# Side-chain changes in a minibinder against a DUF3581 protein

A loop methionine, flanked by aliphatic side chains, marks a site otherwise rich in lysine and arginine on this DUF3581 domain-containing protein from Gammaproteobacteria.

Target sequence: MQIQEFFTPGPENADQFSFTREQASRFAKFVANDYNPIHDVDAKRFCVPGDLLFAISLAKAGLSQSMKVDFTDMVTDGIQLSLQAAEAGQHQLTGDNDKCYLKLTYSGEHSENAELISKLSESYVAYSGLTFPHILVPLMREQNVMINPARPLVIYEGAELELERLDLNDAELVGAESKLLVEGKRGTVTLGFDIVSNGTRVGHGEKRMVLSGLREFDEQAMTDVVAYYKDRQTQFVDA

Starting binder, 70 residues in three helices: VSVEIFKEMLEFLEENEDEFGVKAFRLRFMMYAYMDMVEDGDDEEDPEEILEEIFEEFEELMEEYEKRRQ

Computed backbone of the complex, before any changes:
Amino acid sequence: MQIQEFFTPGPENADQFSFTREQASRFAKFVANDYNPIHDVDAKRFCVPGDLLFAISLAKAGLSQSMKVDFTDMVTDGIQLSLQAAEAGQHQLTGDNDKCYLKLTYSGEHSENAELISKLSESYVAYSGLTFPHILVPLMREQNVMINPARPLVIYEGAELELERLDLNDAELVGAESKLLVEGKRGTVTLGFDIVSNGTRVGHGEKRMVLSGLREFDEQAMTDVVAYYKDRQTQFVDA
Amino acid sequence: VSVEIFKEMLEFLEENEDEFGVKAFRLRFMMYAYMDMVEDGDDEEDPEEILEEIFEEFEELMEEYEKRRQ
Repeated sequence: MQIQEFFTPGPENADQFSFTREQASRFAKFVANDYNPIHDVDAKRFCVPGDLLFAISLAKAGLSQSMKVDFTDMVTDGIQLSLQAAEAGQHQLTGDNDKCYLKLTYSGEHSENAELISKLSESYVAYSGLTFPHILVPLMREQNVMINPARPLVIYEGAELELERLDLNDAELVGAESKLLVEGKRGTVTLGFDIVSNGTRVGHGEKRMVLSGLREFDEQAMTDVVAYYKDRQTQFVDA
Repeated sequence: VSVEIFKEMLEFLEENEDEFGVKAFRLRFMMYAYMDMVEDGDDEEDPEEILEEIFEEFEELMEEYEKRRQ
């Protein structure tokens, strides 16, 4: 993927960048297969996709054997951002008034192999695009809960991965065990994956999310939500 | 709920985002969602459910905040 298509370099500082709504929305729909309306160019509370921030973080900071991303605020269009080293083993994505939007924690060996980083990022984003309806709907049905169909509250909190080694020419994410833990109206989700290179498992990781406003699972309501989501996928498939 | 109470809660979360990170982010996200539900006035929505969840999580966060300062 050409990550440079999805952000705007700062006019005075090459280390700064920002997003337009069009850039972020195109990434969500045509790269991440994420049709959440919060990423529409006309969304009231527009939000840059977390997968875009993850991909940019790897592209700018490189790949380490251990990496963890924590999202700490919502990024919207037009904010001038920089990914800055904060302390040993940490970068922070900061904007105006040094507000922190993301913390990247890393350790172990380091690689700036652009081909490997691009392949890993593409595979992560493709895996992450399966979150709804493919992974979350079965988990919710099993626990007899569902998100609010009219106003889904799905919060992407972060991701992490571990690699046994970095001398790899390829990396592919393969789904592993995923879990939903329900506590009242709150659901804690871990979407597990393995990382495979040339048929050999070389690592693992997970995507972390929270579901809020949980209510009893209703098969017809969920069917309607899934149908609405699939209809959006056909509406935005362009030339 | 009182607009003044929500403003105080949002200010507290913003002032303490370094300490609480992801928790503060999640809670603010839920609070904005609640405000949109009320403003939109959707009859099929029940904003009281999310409001209860917001207060429960904020109370947990305040208990943690106070313990760290004892």

All structures and outcomes here are computed rather than measured, and real binding may differ.

## Tyrosine in place of Glu60

Carrying tyrosine in place of binder Glu60, the modelled complex appears less stable than the starting one. The glutamate, on helix 3, forms a salt bridge with target Arg186. The neutral ring finds no lasting partner, which probably explains the loss.

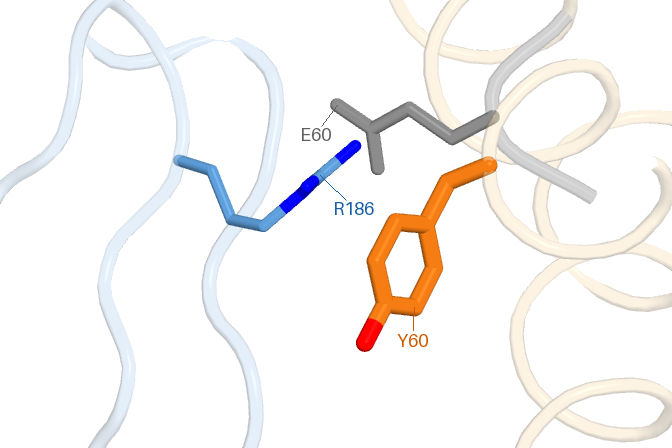
Tyrosine (orange) in place of Glu60 (gray), with target Arg186 (blue). The close-ups each come from a single predicted structure, whose polar contacts are dashed; a bond that most other predictions lack is treated as absent in the text.

## Lysine in place of Glu17

After this helix 1 change, predicted affinity is about the same. Repulsion from target Asp73 becomes a salt bridge, but the lysine also approaches target Lys99, so the effects may cancel. The starting design remains the current lead.

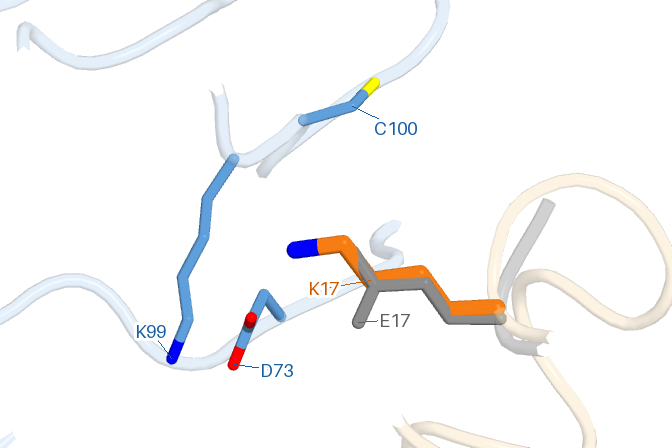
Lysine in place of Glu17, with target Asp73 and Lys99.

## Leucine in place of Phe29

If this helix 2 change were made, binding would be expected to stay much the same. Leucine loses target Ile38 but still rests against target Met74 and Ile155, suggesting that a smaller hydrophobic group suffices. It is not kept.

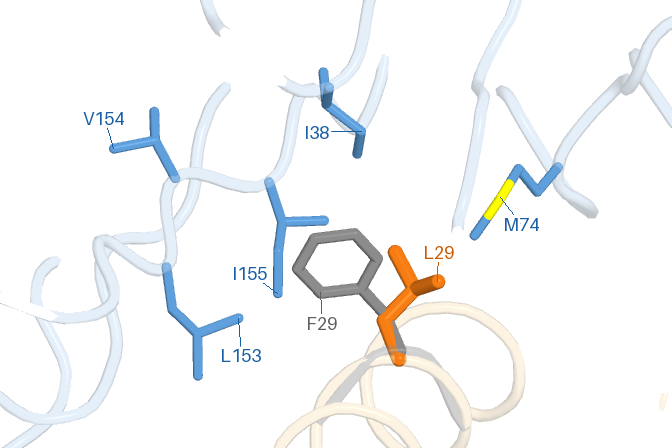
Leucine in place of Phe29, with target Ile38, Met74 and Ile155.

## Histidine in place of Asp36

Carrying this histidine on helix 2, the modelled complex appears less stable than the current lead. Histidine still touches target Lys44 and Arg45 but loses the aspartate's salt bridges to them, so negative charge seems to matter here.

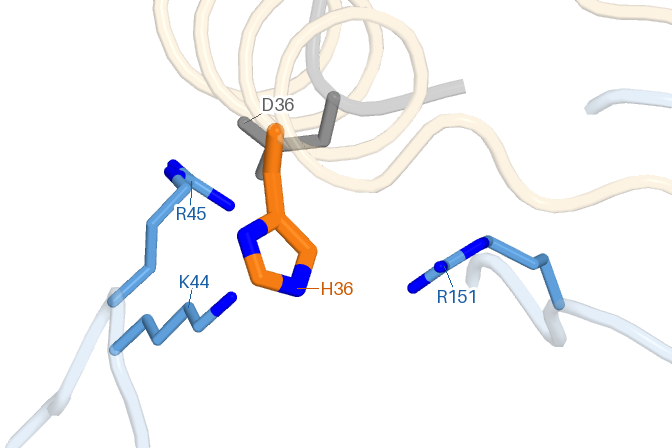
Histidine in place of Asp36, with target Lys44 and Arg45.

## Histidine in place of Ala33

After this helix 2 change, predicted affinity is higher. Alanine only grazes target Leu153, whereas histidine lies against both that leucine and target Arg151, plausibly filling unused space. This design becomes the current lead.

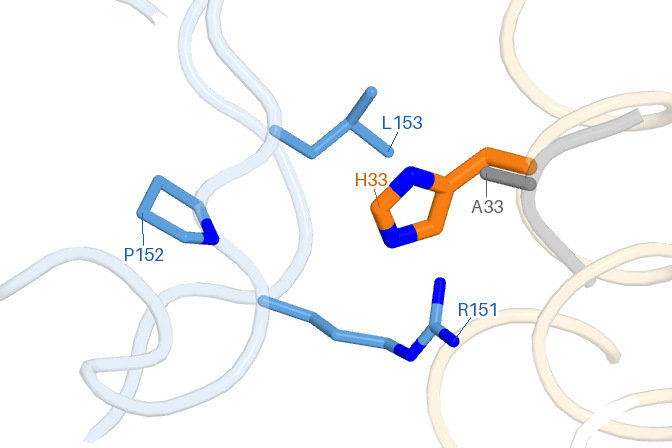
Histidine in place of Ala33, with target Arg151 and Leu153.

## Valine in place of Asp36, arginine in place of Glu45, aspartate in place of Glu49

If these changes were made, predicted binding would be severely compromised. Valine forfeits the salt bridges to target Lys44 and Arg45, the new loop arginine brings like charge against target Arg151, and the shorter acid on helix 3 loses target Arg215. Any of these could contribute.

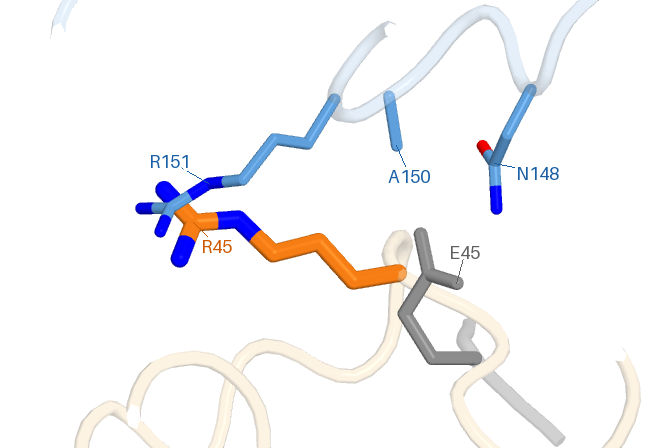
Arginine in place of Glu45, with target Asn148 and Arg151.

## Glycine in place of Asp36, methionine in place of Glu53, proline in place of Glu57

Carrying these changes, the modelled complex appears far less stable. The replaced acids take with them salt bridges to target Lys44, Arg45 and Arg186 and hydrogen bonds to target Ser212 and Gly213. Glycine and proline also tend to weaken helices, so the cause cannot be isolated.

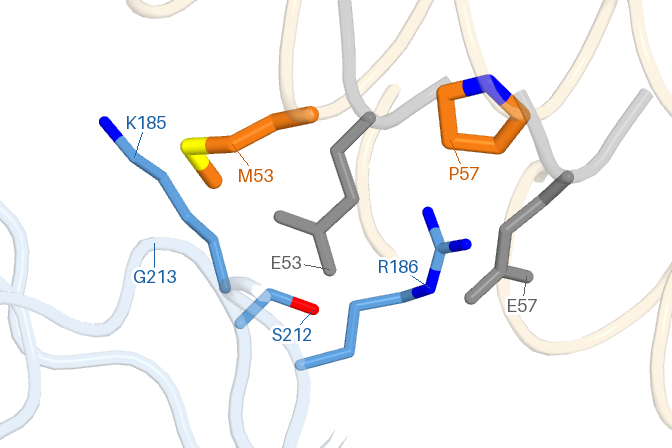
Methionine and proline in place of Glu53 and Glu57, with target Arg186, Ser212 and Gly213.

## Aspartate in place of Glu39

After this helix 2 change, predicted affinity is essentially unchanged. Either acid pairs with target Lys44, so length seems unimportant. The current lead keeps glutamate.

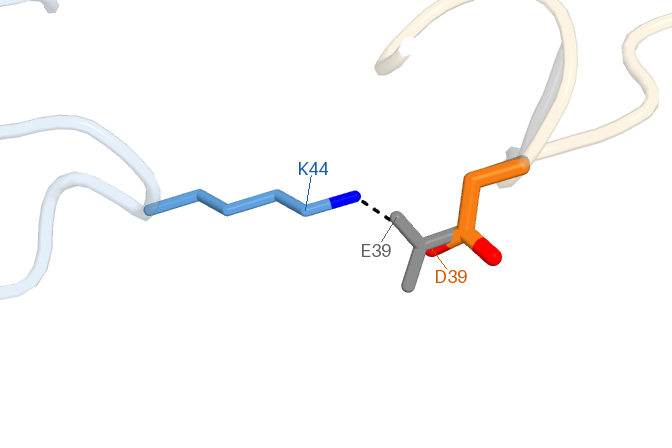
Aspartate in place of Glu39, with target Lys44.

## Arginine in place of Glu53

If this helix 3 change were made, binding would be expected to suffer greatly. Glutamate lies against target Lys185 and hydrogen-bonds to target Ser212 and the Gly213 backbone. Arginine loses these contacts and puts positive charge near target Arg186, probably a double penalty.

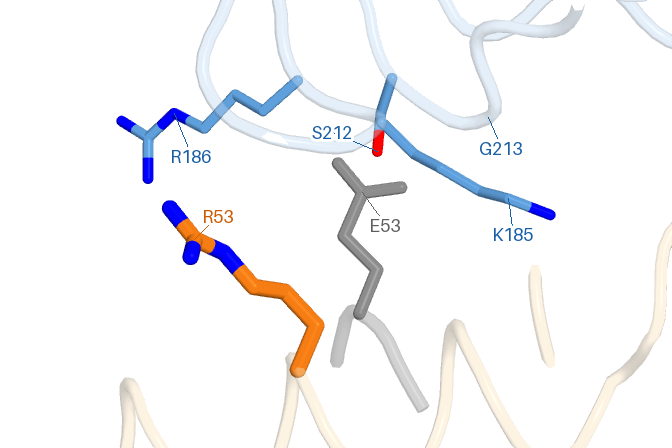
Arginine in place of Glu53, with target Lys185, Arg186, Ser212 and Gly213.

## Alanine in place of Asp18

Carrying this alanine on helix 1, the modelled complex appears about as stable as the current lead. Either residue merely brushes target Lys103, and aspartate stays.

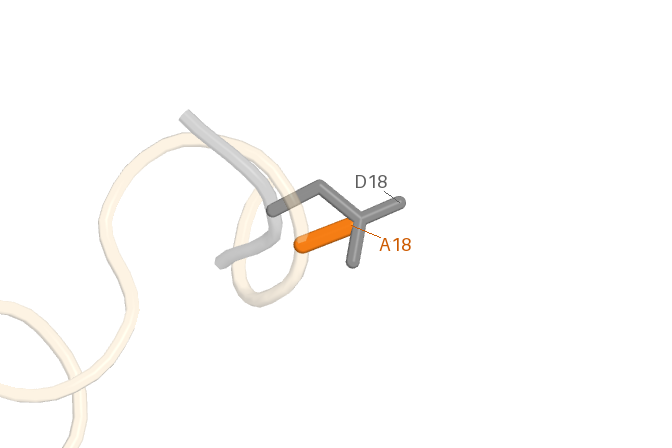
Alanine in place of Asp18, with no target residue near enough to show.

## Isoleucine in place of Phe29

After this change, predicted affinity is about the same. Like leucine, isoleucine gives up target Ile38 while still covering target Met74 and Ile155. The current lead is unchanged.

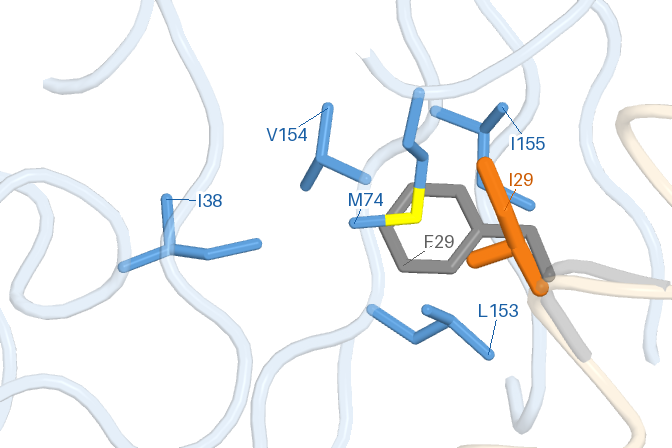
Isoleucine in place of Phe29, with target Ile38, Met74 and Ile155.

## Serine in place of Phe25

If this helix 2 change were made, predicted binding would be compromised. The ring spans target Phe71, Thr72, Asp73, Met74 and Ile155. Serine reaches only Thr72 and may be too small.

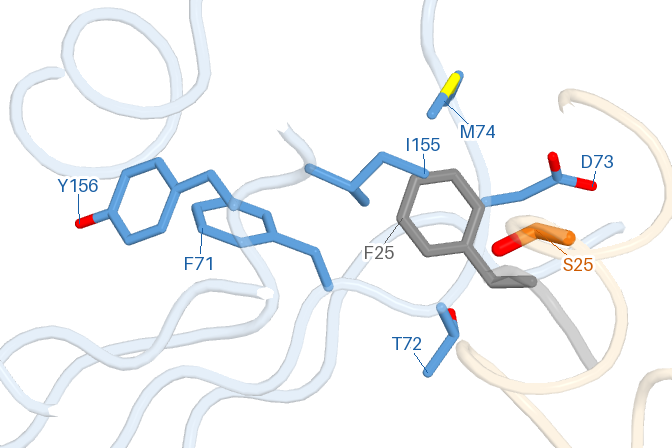
Serine in place of Phe25, with target Phe71 through Met74.

## Asparagine in place of Met30, aspartate in place of Glu45, tyrosine in place of Glu53

Carrying these changes, the modelled complex appears far less stable. Asparagine and tyrosine both hydrogen-bond to target Ser212, and aspartate engages target Asn148 and Arg215, but the bond to the target's Gly213 backbone disappears. Losing binder Glu53 is a plausible cause, though this trial does not isolate it.

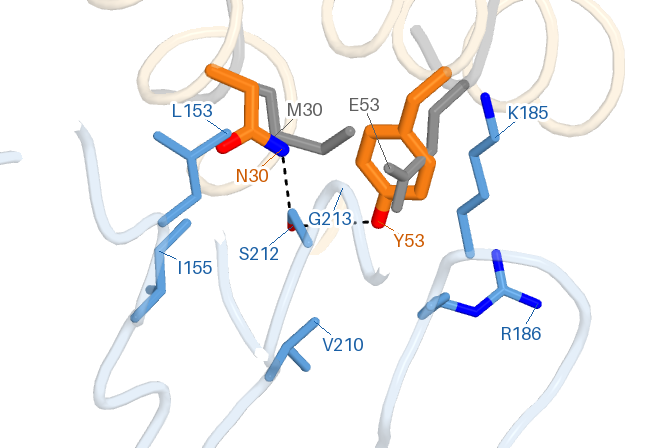
Tyrosine and asparagine in place of Glu53 and Met30, with target Ser212 and Gly213.

## Asparagine in place of Glu57

After this helix 3 change, predicted affinity holds roughly steady. A hydrogen bond to target Arg186 replaces the salt bridge and may compensate for it. Glutamate is retained.

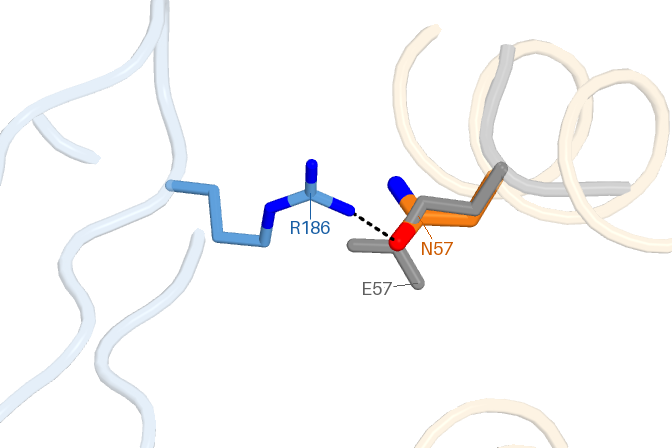
Asparagine in place of Glu57, with target Arg186.

## Asparagine in place of Phe25

If this change were made, binding would be expected to improve. Asparagine touches only target Thr72 and Asp73, a smaller footprint that does not explain the gain. Contacts elsewhere may help: binder Asp18 gains a backbone hydrogen bond with target Lys103, and binder Asp42 pairs with target Arg151. This design becomes the current lead.

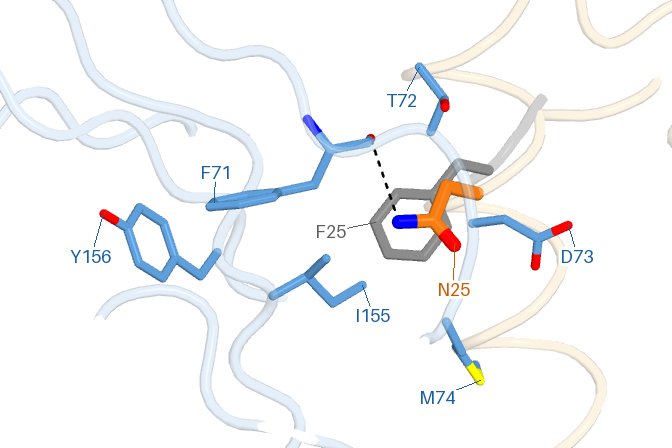
Asparagine in place of Phe25, with target Phe71 through Met74.

## Tyrosines in place of Asn25 and Met37, glutamine in place of Glu52

Carrying these changes, the modelled complex appears less stable. Binder Tyr25 regains target Phe71 and Met74, binder Tyr37 meets target Arg151 as methionine did, and position 52 still lacks a steady partner. The contacts just gained by binder Asp18 and Asp42 vanish, which may matter, but no single change can be blamed.

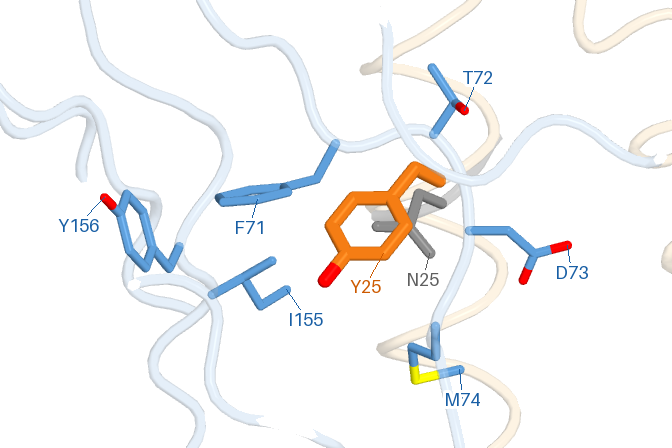
Tyrosine in place of Asn25, with target Phe71 through Met74.

## Arginine in place of Lys67

After this helix 3 change, predicted affinity is about the same. The charge is conserved and neither residue engages the target. Lysine stays.

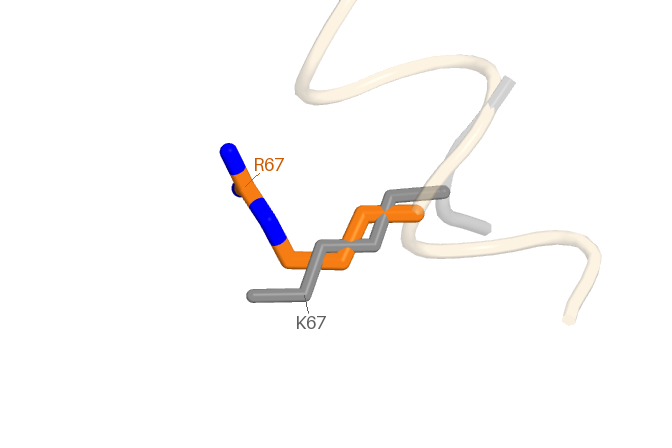
Arginine in place of Lys67, with no target residue near enough to show.

## Aspartate in place of Glu11, isoleucine in place of Phe29, asparagine in place of Tyr32

If these changes were made, predicted binding would be improved. The aspartate, on helix 1, has no target partner. Isoleucine keeps target Met74 and Ile155, while asparagine keeps target Arg45 but leaves Met74. Binder Glu45 gains a hydrogen bond to target Asn148, yet binder Asp42 loses its salt bridge. The contacts offer no clear explanation, and the changes are carried forward together.

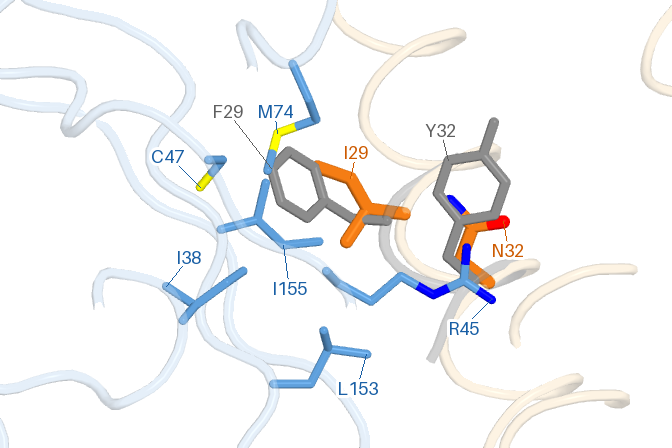
Isoleucine and asparagine in place of Phe29 and Tyr32, with target Arg45, Met74 and Ile155.

## The resulting design

The best design carries Asp11, Asn25, Ile29, Asn32 and His33. It is predicted to bind far better than the starting design, through a confidently modelled interface.

Final sequence: VSVEIFKEMLDFLEENEDEFGVKANRLRIMMNHYMDMVEDGDDEEDPEEILEEIFEEFEELMEEYEKRRQ

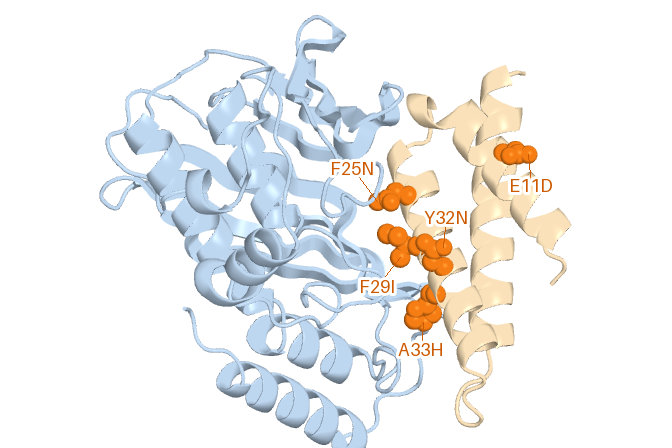
The final complex, with the target pale blue, the binder pale orange and the changed side chains as orange spheres.

## What the target wants

The predictions favor acids facing the target's basic residues: binder Asp36 at target Lys44 and Arg45, binder Glu60 at target Arg186, and especially binder Glu53 at target Lys185, Ser212 and Gly213. Binder position 39 tolerates a shorter acid, and position 57 a neutral amide.

Along helix 2, they favor histidine at position 33, against target Arg151 and Leu153, and accept aromatic or aliphatic side chains at 29, over target Met74 and Ile155. At position 25, asparagine fares better than phenylalanine and serine worse, so contact area alone is a poor guide. Asparagine at 32 is supported only in combination.

The changes to avoid, by these predictions, are those that remove the acids at binder positions 36, 53 and 60 or bring further positive charge toward the target's arginines.